Student: A lone histidine sits among the tyrosines, phenylalanines and lysines of this site on N-alpha-acetyltransferase 40 from Hamiltosporidium. The target sequence is: MNNNYKIIKENKNTRDIKKWALNLTIENMKQYNSTSLYKYTKNKSISNKKSEFIICYFLNKKVGFCMIRKENRLIFIYEIHVTFEHRSKGVGTLLLDFCKKYYLNQKKYENLVLFVLKNNYKAISFYEKNNFLIDKSYDDSILHYCYKFNLNNKF

The starting minibinder, 81 residues long, is: MTFEEVDKLLNSESFQEKLFELLKEFIKNGGLGNVPKSQFDEIEGELAEEILKQFKEKYEKLGKPPKDPEKALKNFLEEFR

Modelled complex:
């Protein structure tokens, strides 16, 4: 099963990639999608010129993505989403492992960084299983934890 | 106001824009502590949705809608300081 997954760092933010990523994000969050504001903010985020996409393919179909932005020596992870049909098959871990290896090989970045709502226990468990550690320098955030992966620790 | 009238108000675009402006002021006044300014736009979107969700849940559990939903929401936001 994992042998049929292919992860690609996309070099261009095509309209097709952005539309697909937005639709997947909205679909995955539809039970929490209460407002036109949510769709507006996610469309703005996905369309940001600094956003970069890492896409997981299964048999040439997009099945998951990770969206990142570069900021100095940090890689901020903004979104990770997997299609319903491919959930619980390790695709999220494949996307994170690709990020770890790809940006380590760039020889330019120190950490992968993300913010996650404190009550999002599933996402927190996922990141902790993937060796992200809480970054207490952001302890003052009222609703979010900051999690960090030091790219030079494991590689 | 009834619960239905409050829910309709809270889901309106004009009210949600007002919530967003209240959040921008809250964040500007240090509500997110050390969080880098580059992250404010992403975090404030998630904050807005979560705060509105928790606010709705609070009044549903009380079984009584707020008399002044805008003032009640502003006071609710200050509980996160």
């Amino acid at each position: 099963m994992n042998n049929n997954y292919k992860i690609i760092k996309e070099n261009k933010n095509t309209r097709d990639i952005k539309k697909w990523a937005l639709n997947l994000t909205i679909e995955n969050m539809k039970q929490y999608n209460s407002t036109s504001l949510y769709k507006y903010t996610k469309n703005k985020s996905i369309s940001n010129k600094k956003s970069e996409f890492i896409i997981c393919y299964f048999l040439n179909k997009k099945v998951g993505f990770c969206m990142i932005r570069k900021e100095n020596r940090l890689i901020f992870i903004y979104e990770i989403h997997v299609t319903f049909e491919h959930r619980s098959k390790g695709v999220g871990t494949l996307l994170l492992d690709f990020c770890k290896k790809y940006y380590l090989n760039q020889k330019k970045y120190e950490n992968l960084v993300l913010f996650v709502l404190k009550n999002n226990y599933k996402a927190i468990s996922f990141y902790e299983k993937n060796n992200f550690l809480i970054d207490k320098s952001y302890d003052d955030s009222i609703l979010h934890y900051c999690y960090k992966f030091n790219l030079n620790n494991k590689f | 106001m009834t619960f239905e009238e409050v829910d309709k108000l809270l889901n309106s675009e004009s009210f949600q824009e007002k919530l967003f402006e209240l959040l921008k002021e809250f964040i500007k006044n240090g509500g997110l502590g050390n969080v880098p300014k580059s992250q404010f736009d992403e975090i404030e979107g998630e904050l807005a949705e979560e705060i509105l969700k928790q606010f709705k849940e609070k009044y549903e559990k009380l079984g009584k809608p707020p008399k002044d939903p805008e003032k009640a929401l502003k006071n609710f936001l200050e509980e996160f300081r």

Tutor: Every structure and every shift in binding we discuss comes from computation, with no measurement to confirm it.

Student: Would you expect Q39R, in the binder's third helix, to destabilise the complex?

Tutor: Yes, it is likely destabilised. Neither the start nor this mutant can be placed reliably on the target, so contacts offer no explanation. The start remains the current lead.

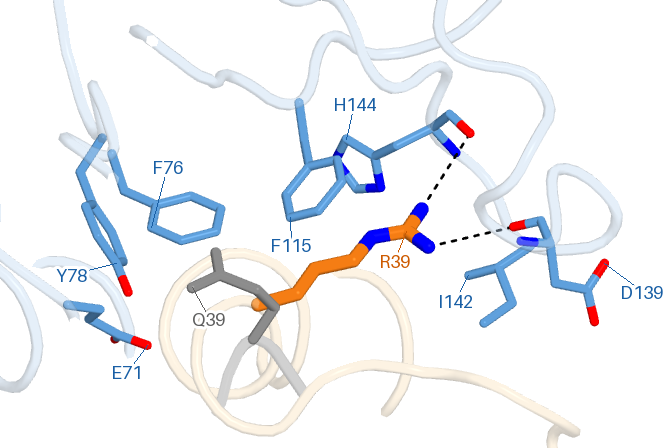
Q39R near target E71, F76 and F115, with the old side chain gray, the new one orange and target residues blue. Each close-up shows one of several predicted models, with close polar atoms joined by dashes; the description keeps to bonds found in a majority of the models.

Student: What happens to binding when the binder carries S38Y, next door?

Tutor: It probably deteriorates. There is still no dependable model of the complex to say why, and the serine stays.

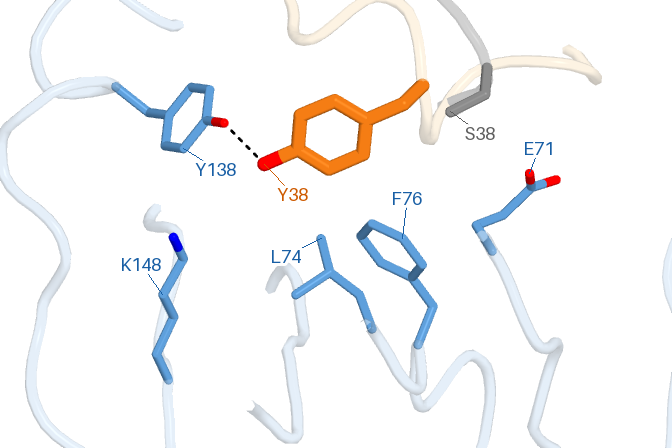
S38Y near target E71, L74 and F76.

Student: Does E42S, in the same helix, favour or disfavour binding?

Tutor: It is predicted to favour binding greatly. The binder now takes a well-defined position, with its S42 lying against target F76 and Y78 and making a backbone hydrogen bond to target K42. Glutamate was plausibly too long, or too costly to strip of water, beside those rings. This mutant becomes the current lead.

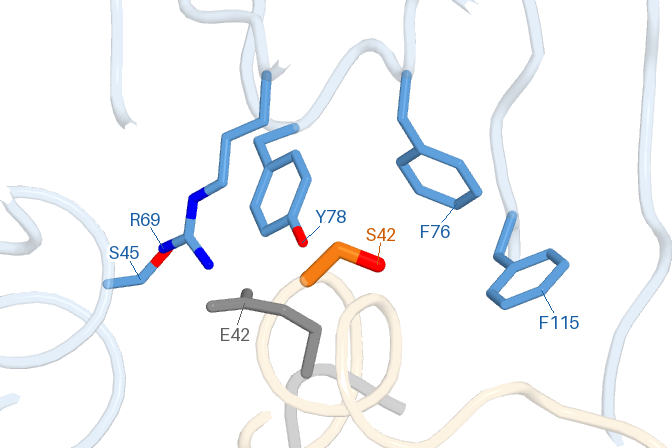
E42S near target F76, Y78 and F115.

Student: Does adding S38I improve recognition of the target?

Tutor: No, predicted recognition worsens sharply. Binder S38 has a hydrogen bond to target E71 and a backbone one to target Y78, whereas the mutant has no clear placement. A branched, nonpolar side chain may fit this polar spot poorly.

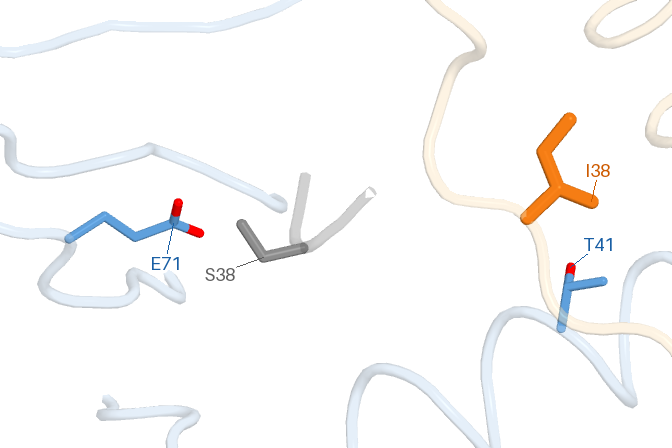
S38I laid onto the earlier design's pose, near target T41 and E71.

Student: If the binder carried F20Y, E46D and Q54R, would binding get stronger?

Tutor: No, it is expected to weaken greatly. In helix 3, binder E46 hydrogen-bonds to target Y38 and forms a salt bridge with target K42. The shorter aspartate loses both and bonds to target H144, that lone histidine. In helix 2, the ring at position 20 keeps target T41 but trades L37 for Y40 and K44. Position 54 only grazes target L143 either way. E46D is a reasonable suspect, though this mutant cannot separate the three.

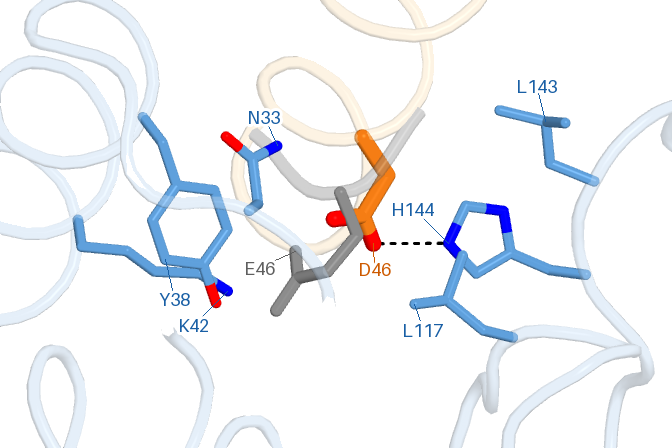
E46D near target Y38, K42, L117 and H144.

Student: Would Q39Y, E49I and E50N together destabilise the complex?

Tutor: Yes, likely severely, and the binder's position becomes uncertain. All three original helix 3 residues make hydrogen bonds: Q39 to target E71, E49 to target T35, and E50 to target N119. Disturbing them together may remove too much polar anchoring.

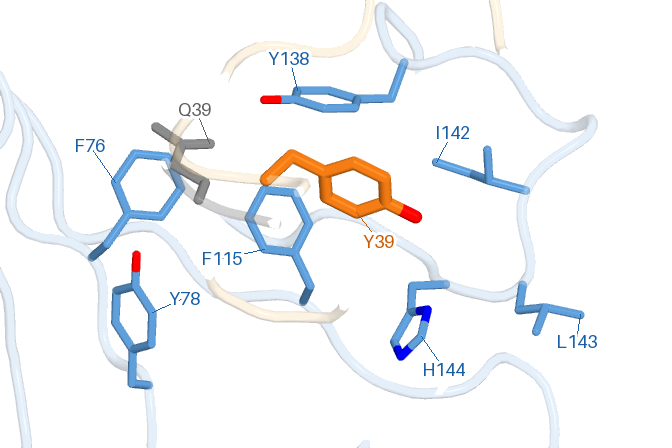
Q39Y near target F76, Y78 and F115.

Student: How does binding respond to E17M, in helix 2?

Tutor: It probably improves. The glutamate has no lasting partner, while methionine rests against target Y40, and its flexible, nonpolar chain should suit an aromatic face. Elsewhere, binder V35 gains contact with target Y138, binder E50 with target L117, and binder E49 bonds to the backbone of target S34. The current lead now carries E42S and E17M.

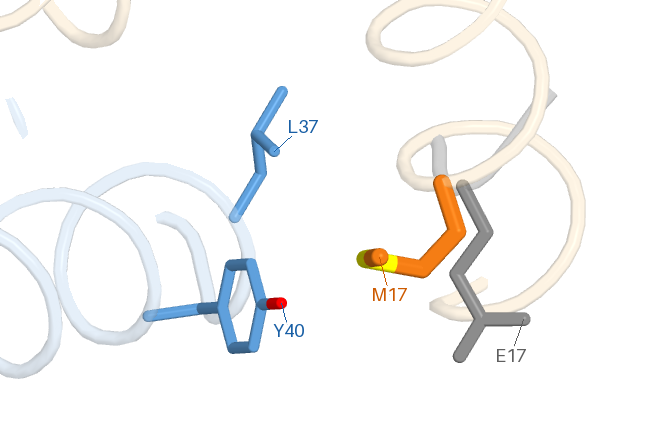
E17M near target L37 and Y40.

Student: Comment on whether S42E, E49K and Q54E together favour binding.

Tutor: They strongly disfavour it in the prediction, leaving no trustworthy arrangement. S42E undoes the earlier gain beside target F76 and Y78. E49K reverses the charge of a residue bonded to the target loop at S34 and T35. Either could account for the loss, while position 54 has little contact to give up.

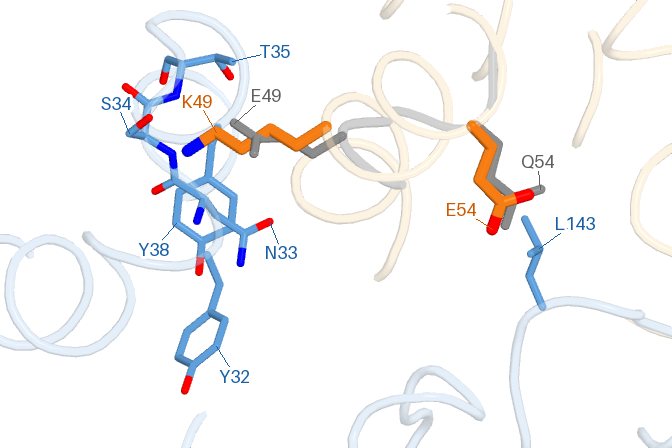
E49K and Q54E laid onto the earlier design's pose, near target N33, S34, T35 and L143.

Student: Does V35Y, in the loop before helix 3, confer better recognition?

Tutor: No, modelled recognition is far worse. Valine nestles against target F115 and Y138, but tyrosine meets target I142 instead. Binder S38 and D41 also lose target Y78, and binder F40 loses target H144. That suggests the larger ring displaces the start of the helix.

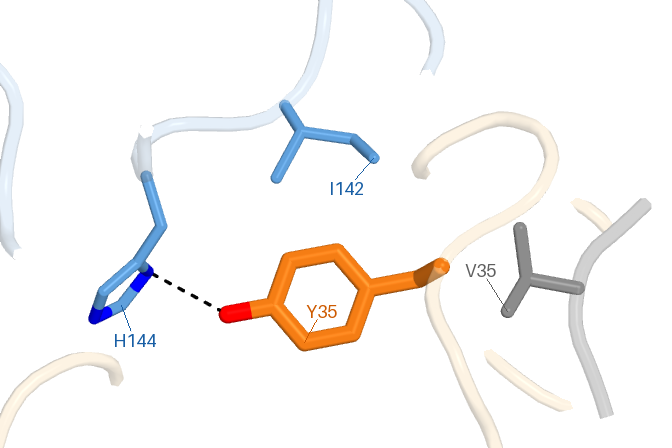
V35Y near target I142 and H144, with the old binder laid onto the new pose.

Student: If the binder carried S38I now that M17 is present, would it bind more strongly?

Tutor: No, binding is again predicted to weaken greatly. The serine has its backbone hydrogen bond to target Y78, and with isoleucine the binder cannot be located with confidence. Branching close to the backbone may crowd that approach.

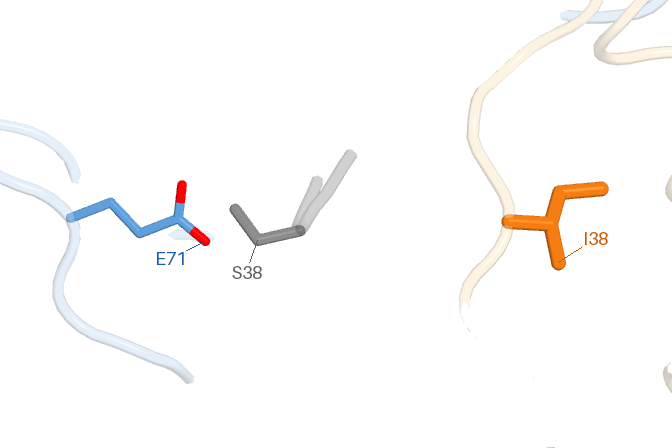
S38I laid onto the earlier design's pose, near target E71.

Student: Would you expect E13I, F20L and E49L to destabilise the complex?

Tutor: Yes, it is likely much less stable, with no settled geometry. Binder E13 only brushes target S36, but binder F20 sits on target L37 and T41, and leucine at 49 cannot reproduce glutamate's hydrogen bonds to the target loop. Those last two replacements seem the likelier causes.

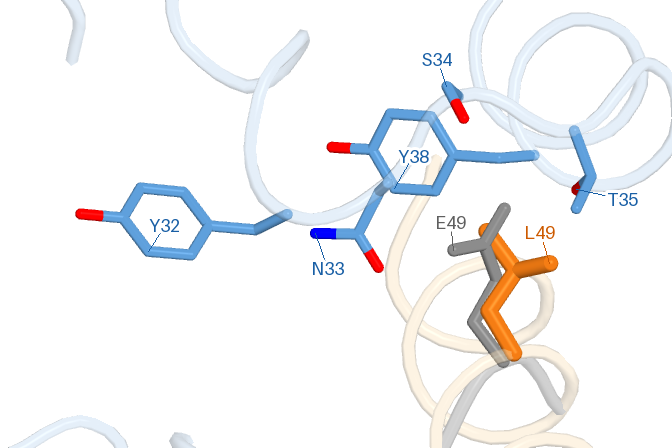
E49L laid onto the earlier design's pose, near target N33, S34, T35 and Y38.

Student: What happens with F20N, L32T and E49Y?

Tutor: Binding probably deteriorates a great deal, and the mutant's contacts are too uncertain to read. Asparagine removes the ring that covers target L37 and T41, and tyrosine puts bulk where a carboxylate meets the target loop. Binder L32, itself in a loop, hardly reaches target S141. No single replacement can be blamed.

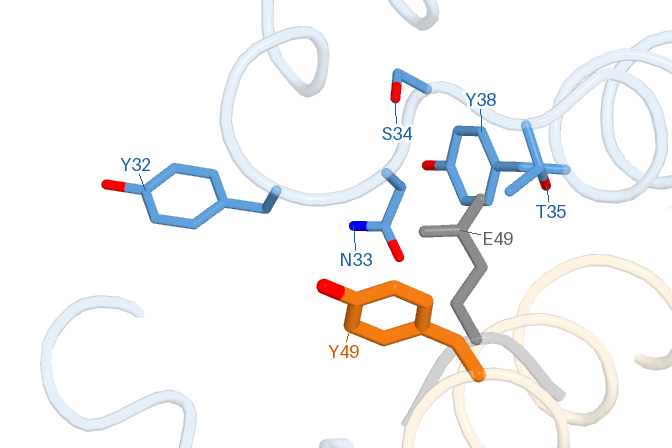
E49Y laid onto the earlier design's pose, near target N33, S34, T35 and Y38.

Student: Is E44A, in helix 3, favourable or unfavourable for binding?

Tutor: It is computed to be very unfavourable. Binder E44 leans on target T41 and forms a salt bridge with target K44, while alanine holds neither. Binder D41 picks up that lysine and other contacts appear, but binder V35 loses target F115 and Y138, and binder F40 loses target H144. The rearrangement apparently fails to compensate.

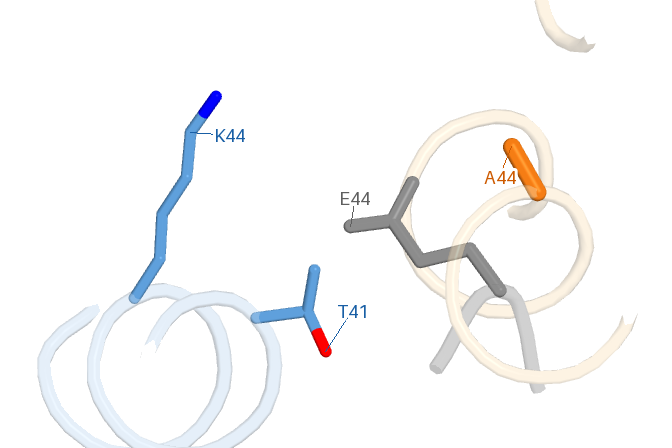
E44A near target T41 and K44.

Student: Do F20Y, S38D and D41E improve recognition?

Tutor: Yes, predicted recognition improves. Binder Y20 keeps target L37 and T41, adds target Y40 and hydrogen-bonds to target K44. Binder D38 retains the backbone bond to target Y78. The longer binder E41 forms salt bridges with both target R69 and K44, where aspartate reached only R69, and touches target S45 in place of Y78. Binder E49 does lose contact with target Y38. Fuller engagement of the lysine may explain the gain, but the credit belongs to the set, and all three enter the current lead.

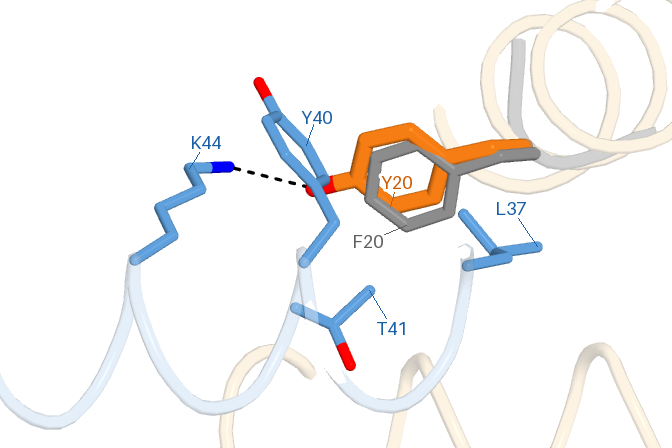
F20Y near target L37, Y40, T41 and K44.

Student: With Q16E, E49K and F80I, would binding get stronger?

Tutor: No, it is expected to become far weaker, with no reliable binding mode. In the current lead, Q16 of helix 2 lies against target T35 and L37, F80 of helix 4 meets target L143, and E49 bonds to target N33, S34 and T35. Lysine's charged amine cannot accept hydrogen bonds as glutamate does. Every mutant replacing E49 fares badly, though always with other replacements alongside.

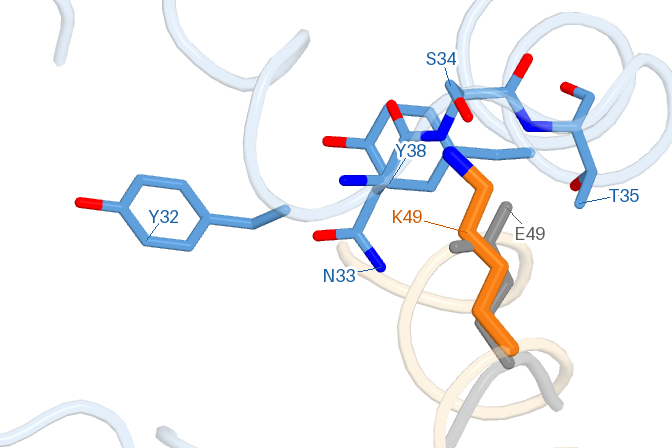
E49K laid onto the earlier design's pose, near target N33, S34 and T35.

Student: Would Q39A destabilise the complex?

Tutor: No, stability likely stays about the same. Alanine gives up the hydrogen bond to target E71 but still touches target F76 and F115, and binder P36 gains target Y138. The bond may be worth little, or the new contact may offset it. The current lead keeps Q39.

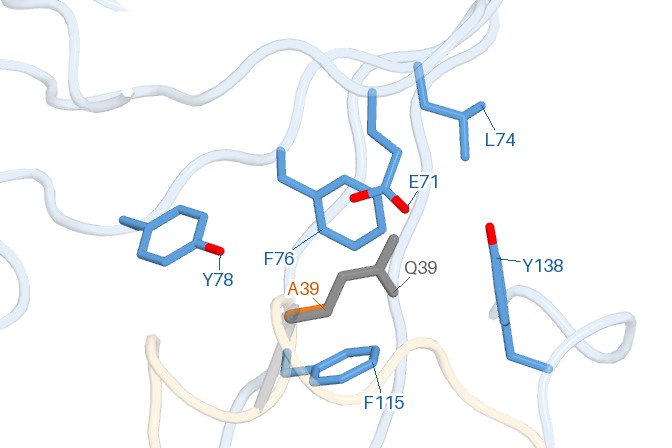
Q39A near target E71, F76, F115 and Y138.

Student: What happens to binding with E46D alone?

Tutor: It probably deteriorates. This time aspartate keeps the salt bridge with target K42, as well as contact with target L117, yet again loses target Y38. Binder Q39 and E49 also lose bonds to target E71 and N33 respectively, despite gains around target L37. Both aspartate mutants suggest that glutamate's extra length is needed to reach the tyrosine, so E46 stays.

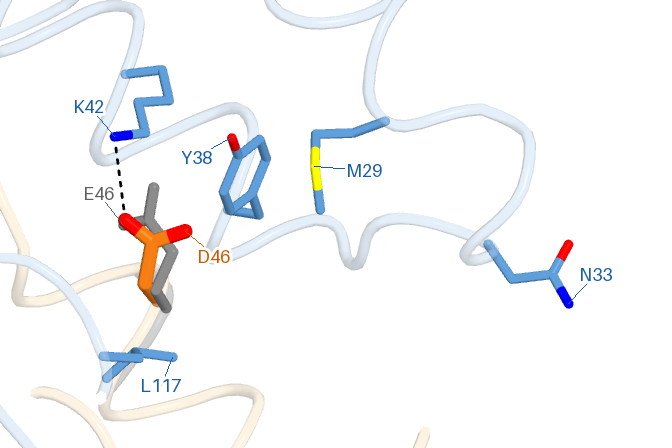
E46D near target N33, Y38, K42 and L117.

Student: Which design comes out best overall?

Tutor: The one carrying E17M, F20Y, S38D, D41E and E42S. Its interface is modelled with confidence, and it is predicted to bind far better than the start: MTFEEVDKLLNSESFQMKLYELLKEFIKNGGLGNVPKDQFESIEGELAEEILKQFKEKYEKLGKPPKDPEKALKNFLEEFR

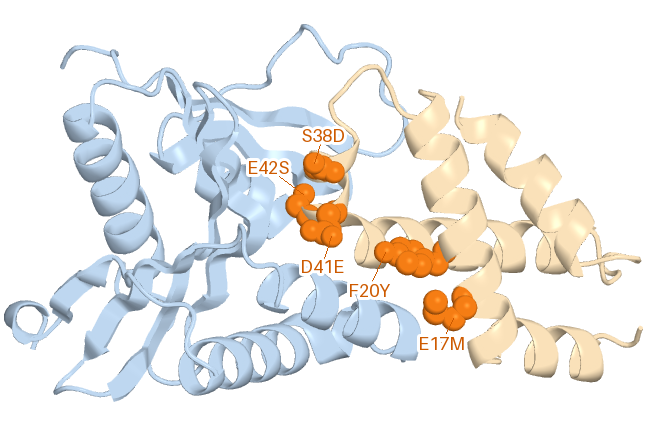
The final complex, with the target pale blue, the binder pale orange and side chains that differ from the start as orange spheres.

Student: So what does this target want from a binder?

Tutor: The predictions favour an interface carried mainly by helix 3, with a small serine at 42 beside target Y78. Around it they favour glutamates: at 41 and 44 by target R69, K44 and T41, at 46 for target Y38 and K42, and probably at 49 for the target loop from N33 to T35. Binder F40, I43, L47, I51 and F80 cover the patch formed by target F115, L117, L143 and H144, although none is tested alone.

Helix 2 contributes methionine at 17 against target Y40 and, less certainly, an aromatic ring at 20. Compact valine suits loop position 35, serine or aspartate fits 38, and 39 accepts glutamine or alanine. The predictions argue against bulky residues at 35, 38 and 39, glutamate at 42, shortening the side chains at 44 or 46, and combinations that remove the carboxylate at 49.